Target, a UPAR/Ly6 domain-containing protein from deer (Cervidae), possibly a single domain of it: MILLPIVLMTLECFQCYRVNASGVCESRGGTCQTKENQQCFLRKIYEGGKLSYGHQGCSQLCIPMKLFNLNITVEYKCCQDSPLCNKF

Starting binder, a nanobody (VHH) of 120 residues: QVQLQESGGGLVQAGGSLRLSCAASGSLSRIVLSGWYRQAPGKQRELVAAILEEDLTFYANSVKGRFTISRDNAANTVYLQMNSLKPEDTAVYYCNVIDDDDDYSEYSYWGQGTQVTVSS

A model of the two together, with the target as the first chain:
């Protein structure tokens, strides 16, 4: 009987509920493993053109975008090219 | 299982108004973003409006001043008030909700869409 290797189609991502402007996770941080149809995500919130806080994690159907409202910008990035690609 | 149900679409004359609703059925843990997207025939789906957990709102330039997104957390419902409608607003409108499960994962849910048709 030939054992076929199991190819794990998962990706390790940074997981942080709230990353501060200095890039430090203020919550209990860690990592998550992507599940079916997930990518790593990175969400940055800028206030007055300056980085204020962000979020990191695993997300299903992640869609990259930028949102603008007056003094606030929210940047969504998605990646799946390498482990921990969602660095802040 | 979470399902999103859009309502409020239809046919309206230019200059008119519609109010879209998106009600979530099932259990959501913590909604981090609710949004409305639209797709006209032959075009890519585009963001129309979004409201984040902190009640920060965002609008596409083409709808600023005419559309208002809002949310009723008790009813798990997000709304899009569309005023001063134009024929170029004609599209299928989709509701999107991003929920943060307490397992450190975000899950994105989409409704099936509601048609908005603005006649000249």
């Amino acid at each position: 009987m030939i054992l076929l290797p199991i190819v794990l189609m998962t990706l390790e991502c940074f997981q942080c509920y709230r990353v501060n402007a200095s890039g430090v996770c203020e919550s209990r941080g860690g990592t998550c493993q992507t599940k079916e149809n997930q990518q790593c995500f990175l969400r940055k919130i800028y206030e007055g053109g300056k980085l204020s806080y962000g979020h990191q994690g695993c997300s299903q159907l992640c869609i990259p975008m930028k949102l603008f409202n007056l003094n606030i910008t929210v940047e969504y990035k998605c990646c799946q090219d390498s482990p921990l690609c969602n660095k802040f | 299982q979470v399902q999103l149900q859009e309502s409020g679409g239809g046919l309206v004359q230019a200059g008119g108004s519609l109010r879209l609703s998106c009600a979530a059925s099932g259990s959501l843990s913590r909604i981090v973003l609710s949004g409305w997207y639209r797709q006209a025939p032959g075009k890519q789906r585009e963001l129309v409006a979004a409201i984040l957990e902190e009640d920060l709102t965002f609008y596409a330039n083409s709808v600023k001043g005419r559309f208002t997104i809002s949310r009723d957390n008790a009813a798990n419902t997000v709304y899009l008030q569309m005023n001063s409608l134009k024929p170029e607003d004609t599209a299928v409108y989709y509701c999107n909700v991003i929920d943060d499960d307490d397992d450190y994962s975000e899950y994105s849910y989409w409704g099936q869409g509601t048609q908005v048709t603005v006649s000249s």

Residues are numbered sequentially along each chain, not by an antibody scheme. The site on the target is made mostly of strands, which carry Q15, Q38, F41, R43, I45, Y53, H55, C58 to Q60, M65 to F68, I72, V74 and Y76. Loops add Y17, L61 to I63 and N69. All structures and binding outcomes here come from computation, and none has been measured.

Each round makes one or more mutations in the template, the best binder so far, and compares the result with it. The first template is the starting nanobody, which cannot be placed on the target with confidence.

## Round 1: E106M

E106M, in CDR3, is predicted to be deleterious. It replaces an acidic side chain with a flexible, hydrophobic one of similar length. Neither version of the nanobody has a reliable placement on the target, so no contact can be cited to explain the loss. The template keeps E106.

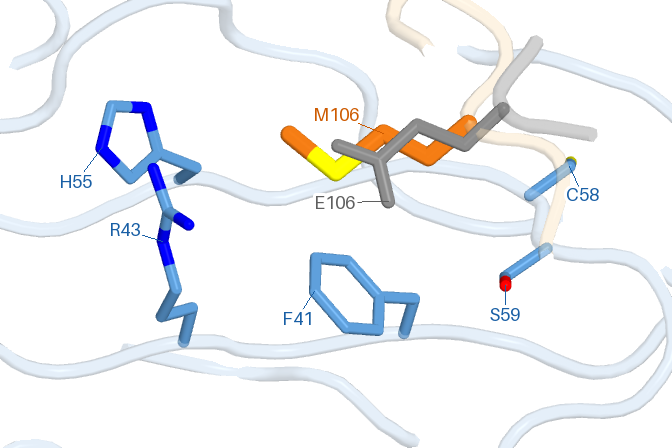
E106M, with the old side chain in gray, the new one in orange and target residues F41, R43, H55, C58 and S59 in blue. Each close-up shows one of several predicted models, with close polar atoms joined by dashes; a bond that most other predictions lack is treated as absent in the text.

## Round 2: E106G

The mutation E106G is also predicted to be deleterious. Glycine removes the side chain and makes the backbone more flexible, and the binding mode remains undefined. Both replacements discard the carboxylate, which hints that it is useful, although there is no dependable structure to show how. The template is unchanged.

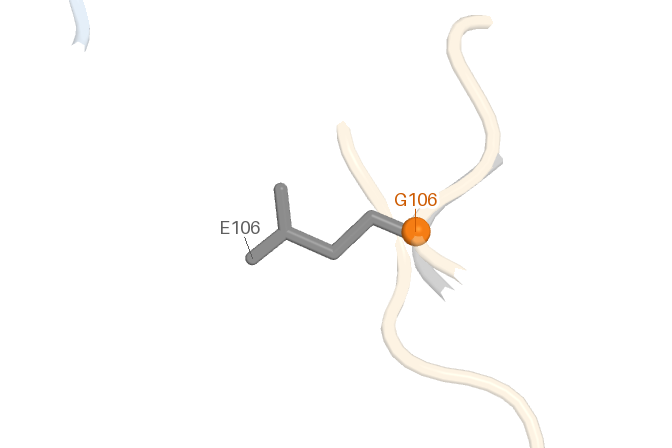
E106G, with the old binder overlaid on the new pose and no target residue near enough to be drawn.

## Round 3: L52Y

In CDR2, L52Y is predicted to be beneficial. With leucine the complex is uncertain, whereas with tyrosine it takes on a defined arrangement. The binder's Y52 hydrogen-bonds to target R43 and lies against R43, I45 and V74.

Tyrosine suits this mixed surface, since its ring can cover aliphatic side chains while the residue also offers a hydrogen-bonding hydroxyl that leucine lacks. That combination probably helps to anchor the nanobody. Y52 enters the template.

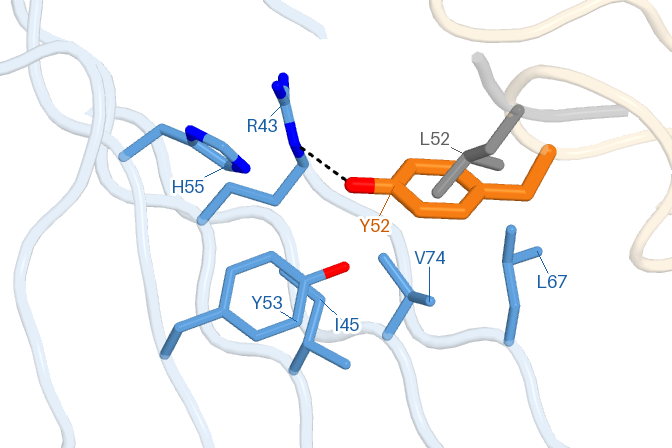
L52Y with target residues R43, I45, Y53, H55, L67 and V74.

## Round 4: S108F

S108F, in CDR3, is predicted to be neutral. The template's S108 forms a main-chain hydrogen bond with target Q60 and rests against L61. Phenylalanine keeps both interactions and extends across target C62, I63, M65 and Y76, a largely hydrophobic patch.

Elsewhere, binder L33 gains contact with target L67, and binder I98 with target M65. The binder's E106 exchanges its packing against target S59 for a backbone hydrogen bond to that residue. The contacts do not explain why this broader interface brings no clear gain. S108 stays in the template.

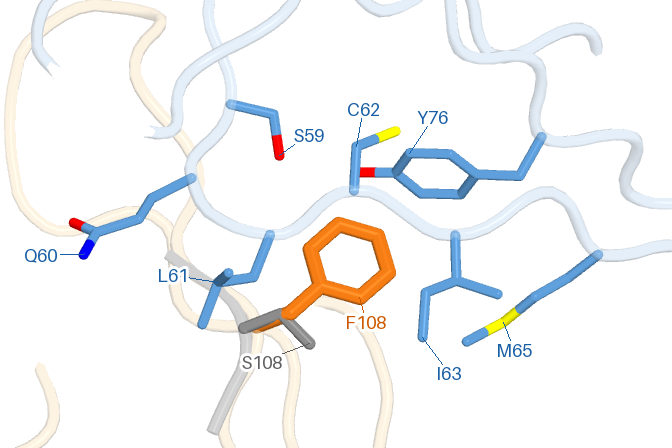
S108F with target residues S59, Q60, L61, C62, I63, M65 and Y76.

## Round 5: S105T

The prediction for S105T, also in CDR3, is beneficial. Serine only grazes target Q38 and C58, while threonine sits firmly against C58. Threonine retains the hydroxyl and adds a methyl group, which plausibly fills a small gap. Its branched side chain may also favor an extended backbone beside the target strand. T105 joins Y52 in the template.

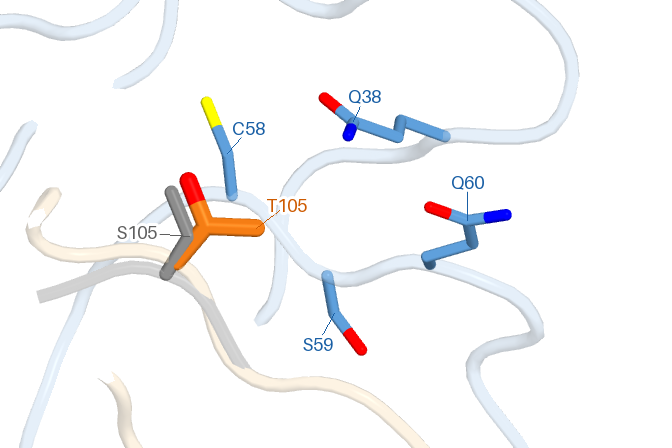
S105T with target residues Q38, C58, S59 and Q60.

## Round 6: E106W

E106W is predicted to be strongly deleterious. In the template, E106 forms a salt bridge with target R43, lies against F41 and makes main-chain hydrogen bonds with C58 and Q60. With tryptophan, the nanobody no longer has a reliable position on the target.

The indole ring cannot replace the charge pairing and may be too large for the space. Methionine, glycine and tryptophan differ widely in size, yet all fare worse than glutamate, so loss of the acid is the simplest shared explanation. E106 is retained.

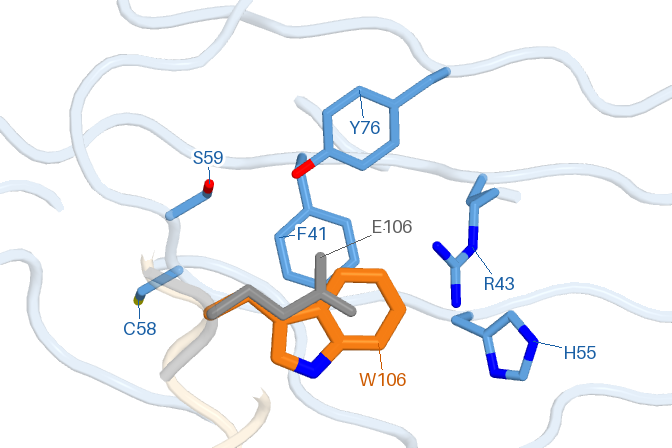
E106W with target residues F41, R43, H55, C58, S59 and Y76.

## Round 7: S108D

A strongly deleterious effect is predicted for S108D. Aspartate still touches target L61, but the main-chain hydrogen bond to Q60 disappears. A new hydrogen bond between binder Y52 and target H55 does not make up the difference.

Serine and phenylalanine both preserve the bond to Q60, so this position tolerates very different sizes. The likely difficulty is the charge: a carboxylate is costly to bury beside hydrophobic residues and may pull the backbone away from its partner. The template keeps S108.

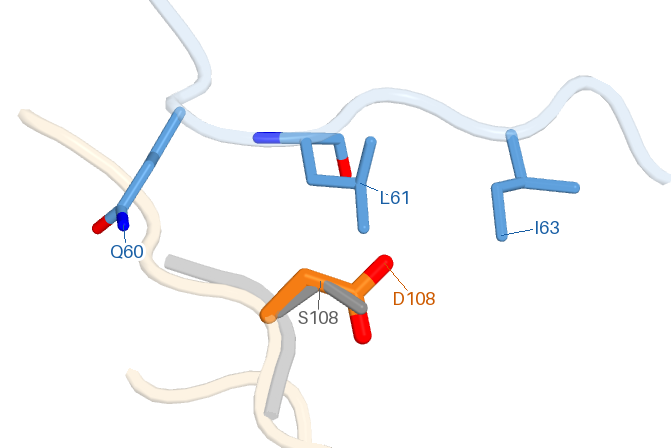
S108D with target residues Q60, L61 and I63.

## Round 8: V32F

V32F, in CDR1, is predicted to be deleterious. Valine makes only marginal contact with target R43, and phenylalanine presses against it. Binder L33 also gains contact with target M65, and binder A50 with target L67.

These added contacts do not account for the loss. One possibility is that the ring crowds R43, which already partners the binder's Y52 and E106. V32 remains in the template.

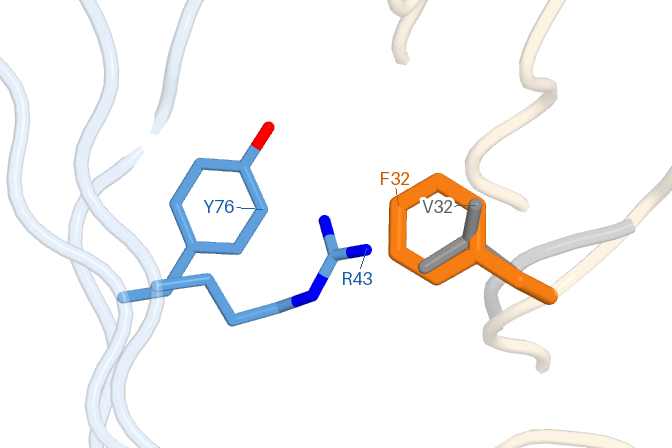
V32F with target residues R43 and Y76.

## Round 9: D100R

The CDR3 charge reversal D100R is predicted to be beneficial. Aspartate scarcely reaches target Y17, whereas the longer arginine lies against it. The mutation also brings a positive charge close to target R43, which would ordinarily be unfavorable.

The Y17 contact may contribute, since arginine interacts well with aromatic rings. Position 100 also sits within a run of aspartates, from binder D99 to D103, and a positive residue could ease repulsion inside the loop. The template now carries L52Y+S105T+D100R.

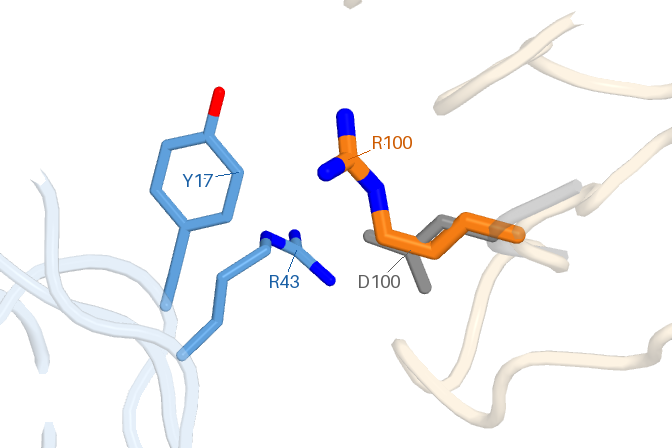
D100R with target residues Y17 and R43.

## Round 10: Y107T

Y107T, in CDR3, is predicted to be deleterious. Both tyrosine and threonine lie against target Q60, so the identity of the partner does not explain the result. The aromatic ring presumably covers more of the glutamine than the short threonine can, or gives the loop better support. The template keeps Y107.

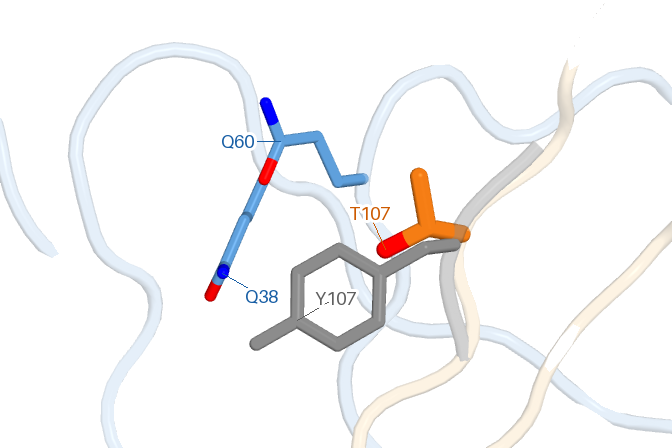
Y107T with target residues Q38 and Q60.

## Round 11: R100Y

For R100Y, the predicted effect is deleterious. Tyrosine maintains the contact with target Y17 and removes the like-charge approach to R43. In addition, binder R30 gains a hydrogen bond to target Y17, and binder Y104 comes to rest against target Q15.

These changes look favorable and leave the loss unexplained. Touching Y17 is evidently not sufficient. Arginine outperforms both aspartate and tyrosine, which is consistent with a role for its positive charge in the acidic loop. R100 stays.

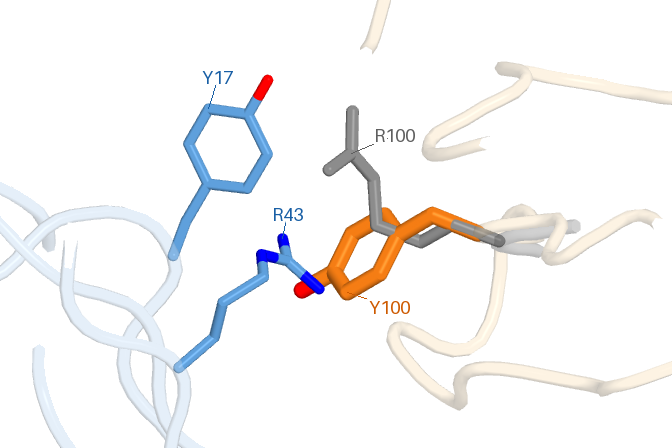
R100Y with target residues Y17 and R43.

## Round 12: T105S

The reversion T105S is predicted to be strongly deleterious. Threonine's close fit against target C58 gives way to serine's glancing contact with Q38 and C58. This mirrors round 5, now in a template containing R100, and supports the inference that the methyl group matters. The small change in contacts does not by itself explain so large a loss. T105 is kept.

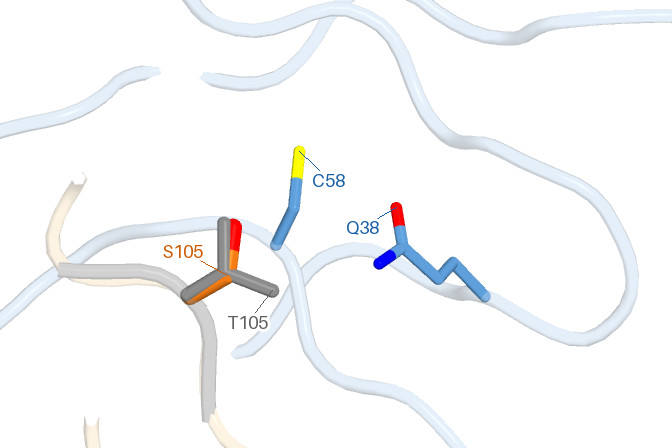
T105S with target residues Q38 and C58.

## Round 13: Y52P+I98T+T105R+S108G

Together, Y52P+I98T+T105R+S108G are predicted to be strongly deleterious. In the template, Y52 hydrogen-bonds to target R43 and covers I45 and V74, while I98 lightly brushes target M65 and Y76. T105 fits against target C58, and S108 bonds through its backbone to target Q60 and touches L61. After the mutations, no dependable binding mode remains.

Proline removes the ring and hydroxyl at 52, and threonine makes 98 more polar. Arginine puts a long, charged chain at 105, and glycine loosens the backbone at 108. Any of these could contribute, and the round cannot separate them. None is carried forward.

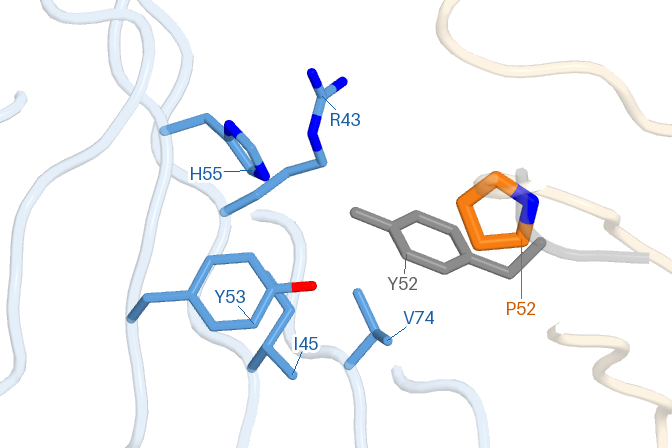
Y52P with target residues R43, I45, Y53, H55 and V74.

## Round 14: R30N+L33I+E106D+S108F

The combination R30N+L33I+E106D+S108F is predicted to be beneficial. In CDR1, position 30 has no persistent target contact as either arginine or asparagine. L33 only skims target M65 and L67, whereas I33 settles against L67.

In CDR3, D106 preserves the glutamate's salt bridge with target R43, its main-chain hydrogen bonds with C58 and Q60, its hydrogen bond to Y76 and its contact with F41 and S59. It adds packing against Y76 and a backbone hydrogen bond to S59. F108 keeps the bond to target Q60 and spreads from L61 across C62, I63, M65 and Y76. Elsewhere, binder V32 closes on target R43, and binder Y37 and I98 close on target M65.

The shorter acid may draw CDR3 nearer while the hydrophobic side chains fill in around it. No single mutation can be credited, however, and S108F alone is neutral on the earlier template of round 4. All four enter the template.

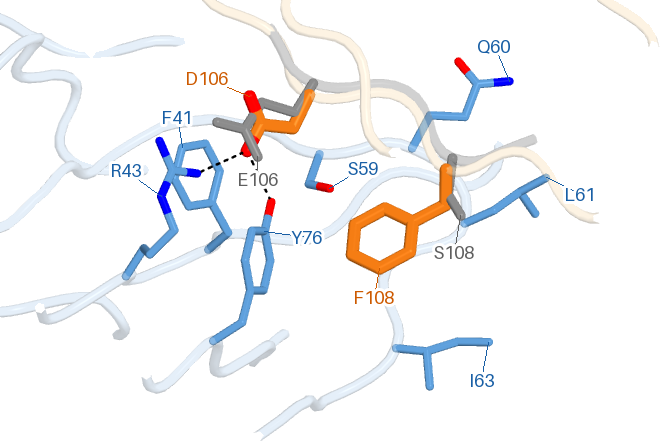
E106D+S108F with target residues F41, R43, S59, Q60, L61, I63 and Y76.

## Round 15: F58V

In CDR2, F58V is predicted to be strongly deleterious. The binder's F58 spans target L67, F68, N69, I72 and V74. Valine reaches only L67 and F68, and the hydrogen bond from binder Y52 to target R43 is lost as well.

Valine is still hydrophobic, so the loss probably reflects size and shape. The ring appears both to cover this surface and to steady CDR2 so that Y52 can meet R43. The template retains F58.

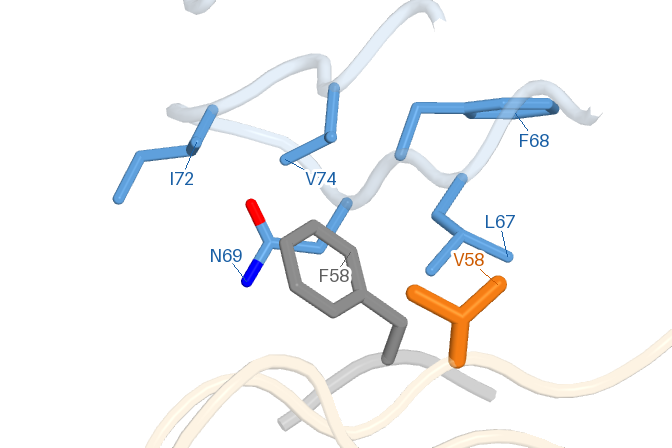
F58V with target residues L67, F68, N69, I72 and V74.

## Round 16: D102E

D102E, in CDR3, is predicted to be neutral. Neither residue makes lasting contact with the target. The mutation preserves the charge and adds only a methylene group, so little change is to be expected. D102 stays in the template.

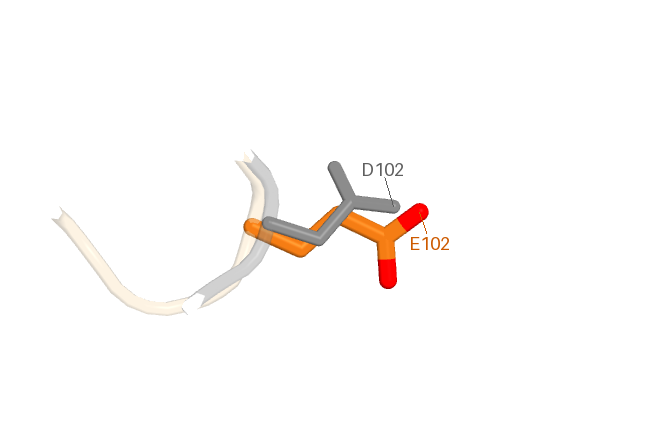
D102E, with no target residue near enough to be drawn.

## The resulting design

The best design is the template from round 14, which carries R30N+L33I+L52Y+D100R+S105T+E106D+S108F. It is predicted to bind far better than the starting nanobody, and its interface is modelled with confidence.

Final sequence: QVQLQESGGGLVQAGGSLRLSCAASGSLSNIVISGWYRQAPGKQRELVAAIYEEDLTFYANSVKGRFTISRDNAANTVYLQMNSLKPEDTAVYYCNVIDRDDDYTDYFYWGQGTQVTVSS

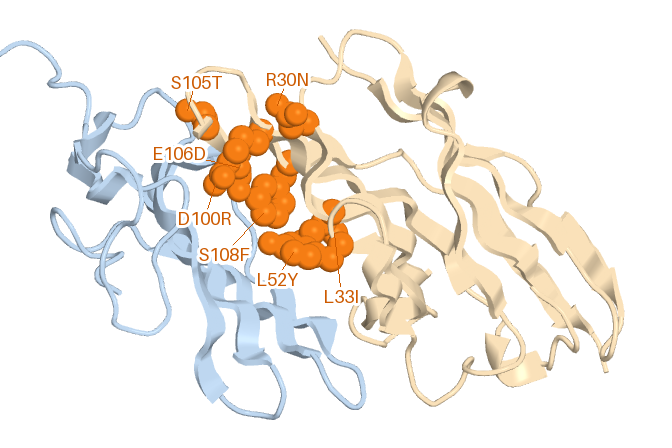
The whole final complex, with the target in pale blue, the binder in pale orange and the side chains that differ from the start as orange spheres.

## What the target wants from a binder

The predictions favor a CDR3 that runs alongside the target's C58 to Q60 strand, held by main-chain hydrogen bonds from binder positions 106 and 108. Position 106 calls for an acid, aspartate in the best design, to pair with target R43. Position 108 accepts serine or phenylalanine, the latter covering target L61 to I63, M65 and Y76. Threonine is preferred to serine at 105, and tyrosine to threonine at 107. Arginine is the best residue tried at 100, although its contact with target Y17 does not persist in the final model, where binder Y104 lies against that residue.

In CDR2, the predictions favor two aromatics: Y52 to hydrogen-bond with target R43 and cover I45 and V74, and F58 to span the surface from target L67 to V74. Hydrophobic binder residues complete the modelled interface, with I33, L47 and A50 against target L67, and Y37, I98 and W110 against target M65.

The changes to avoid, according to the predictions, are removing the acid at 106, placing aspartate at 108, shrinking the side chains at 58, 105 or 107, and putting a bulky ring at 32. Extra contacts alone do not ensure better predicted binding. The favored designs add them while preserving the partners of target R43 and the backbone pairing with target Q60.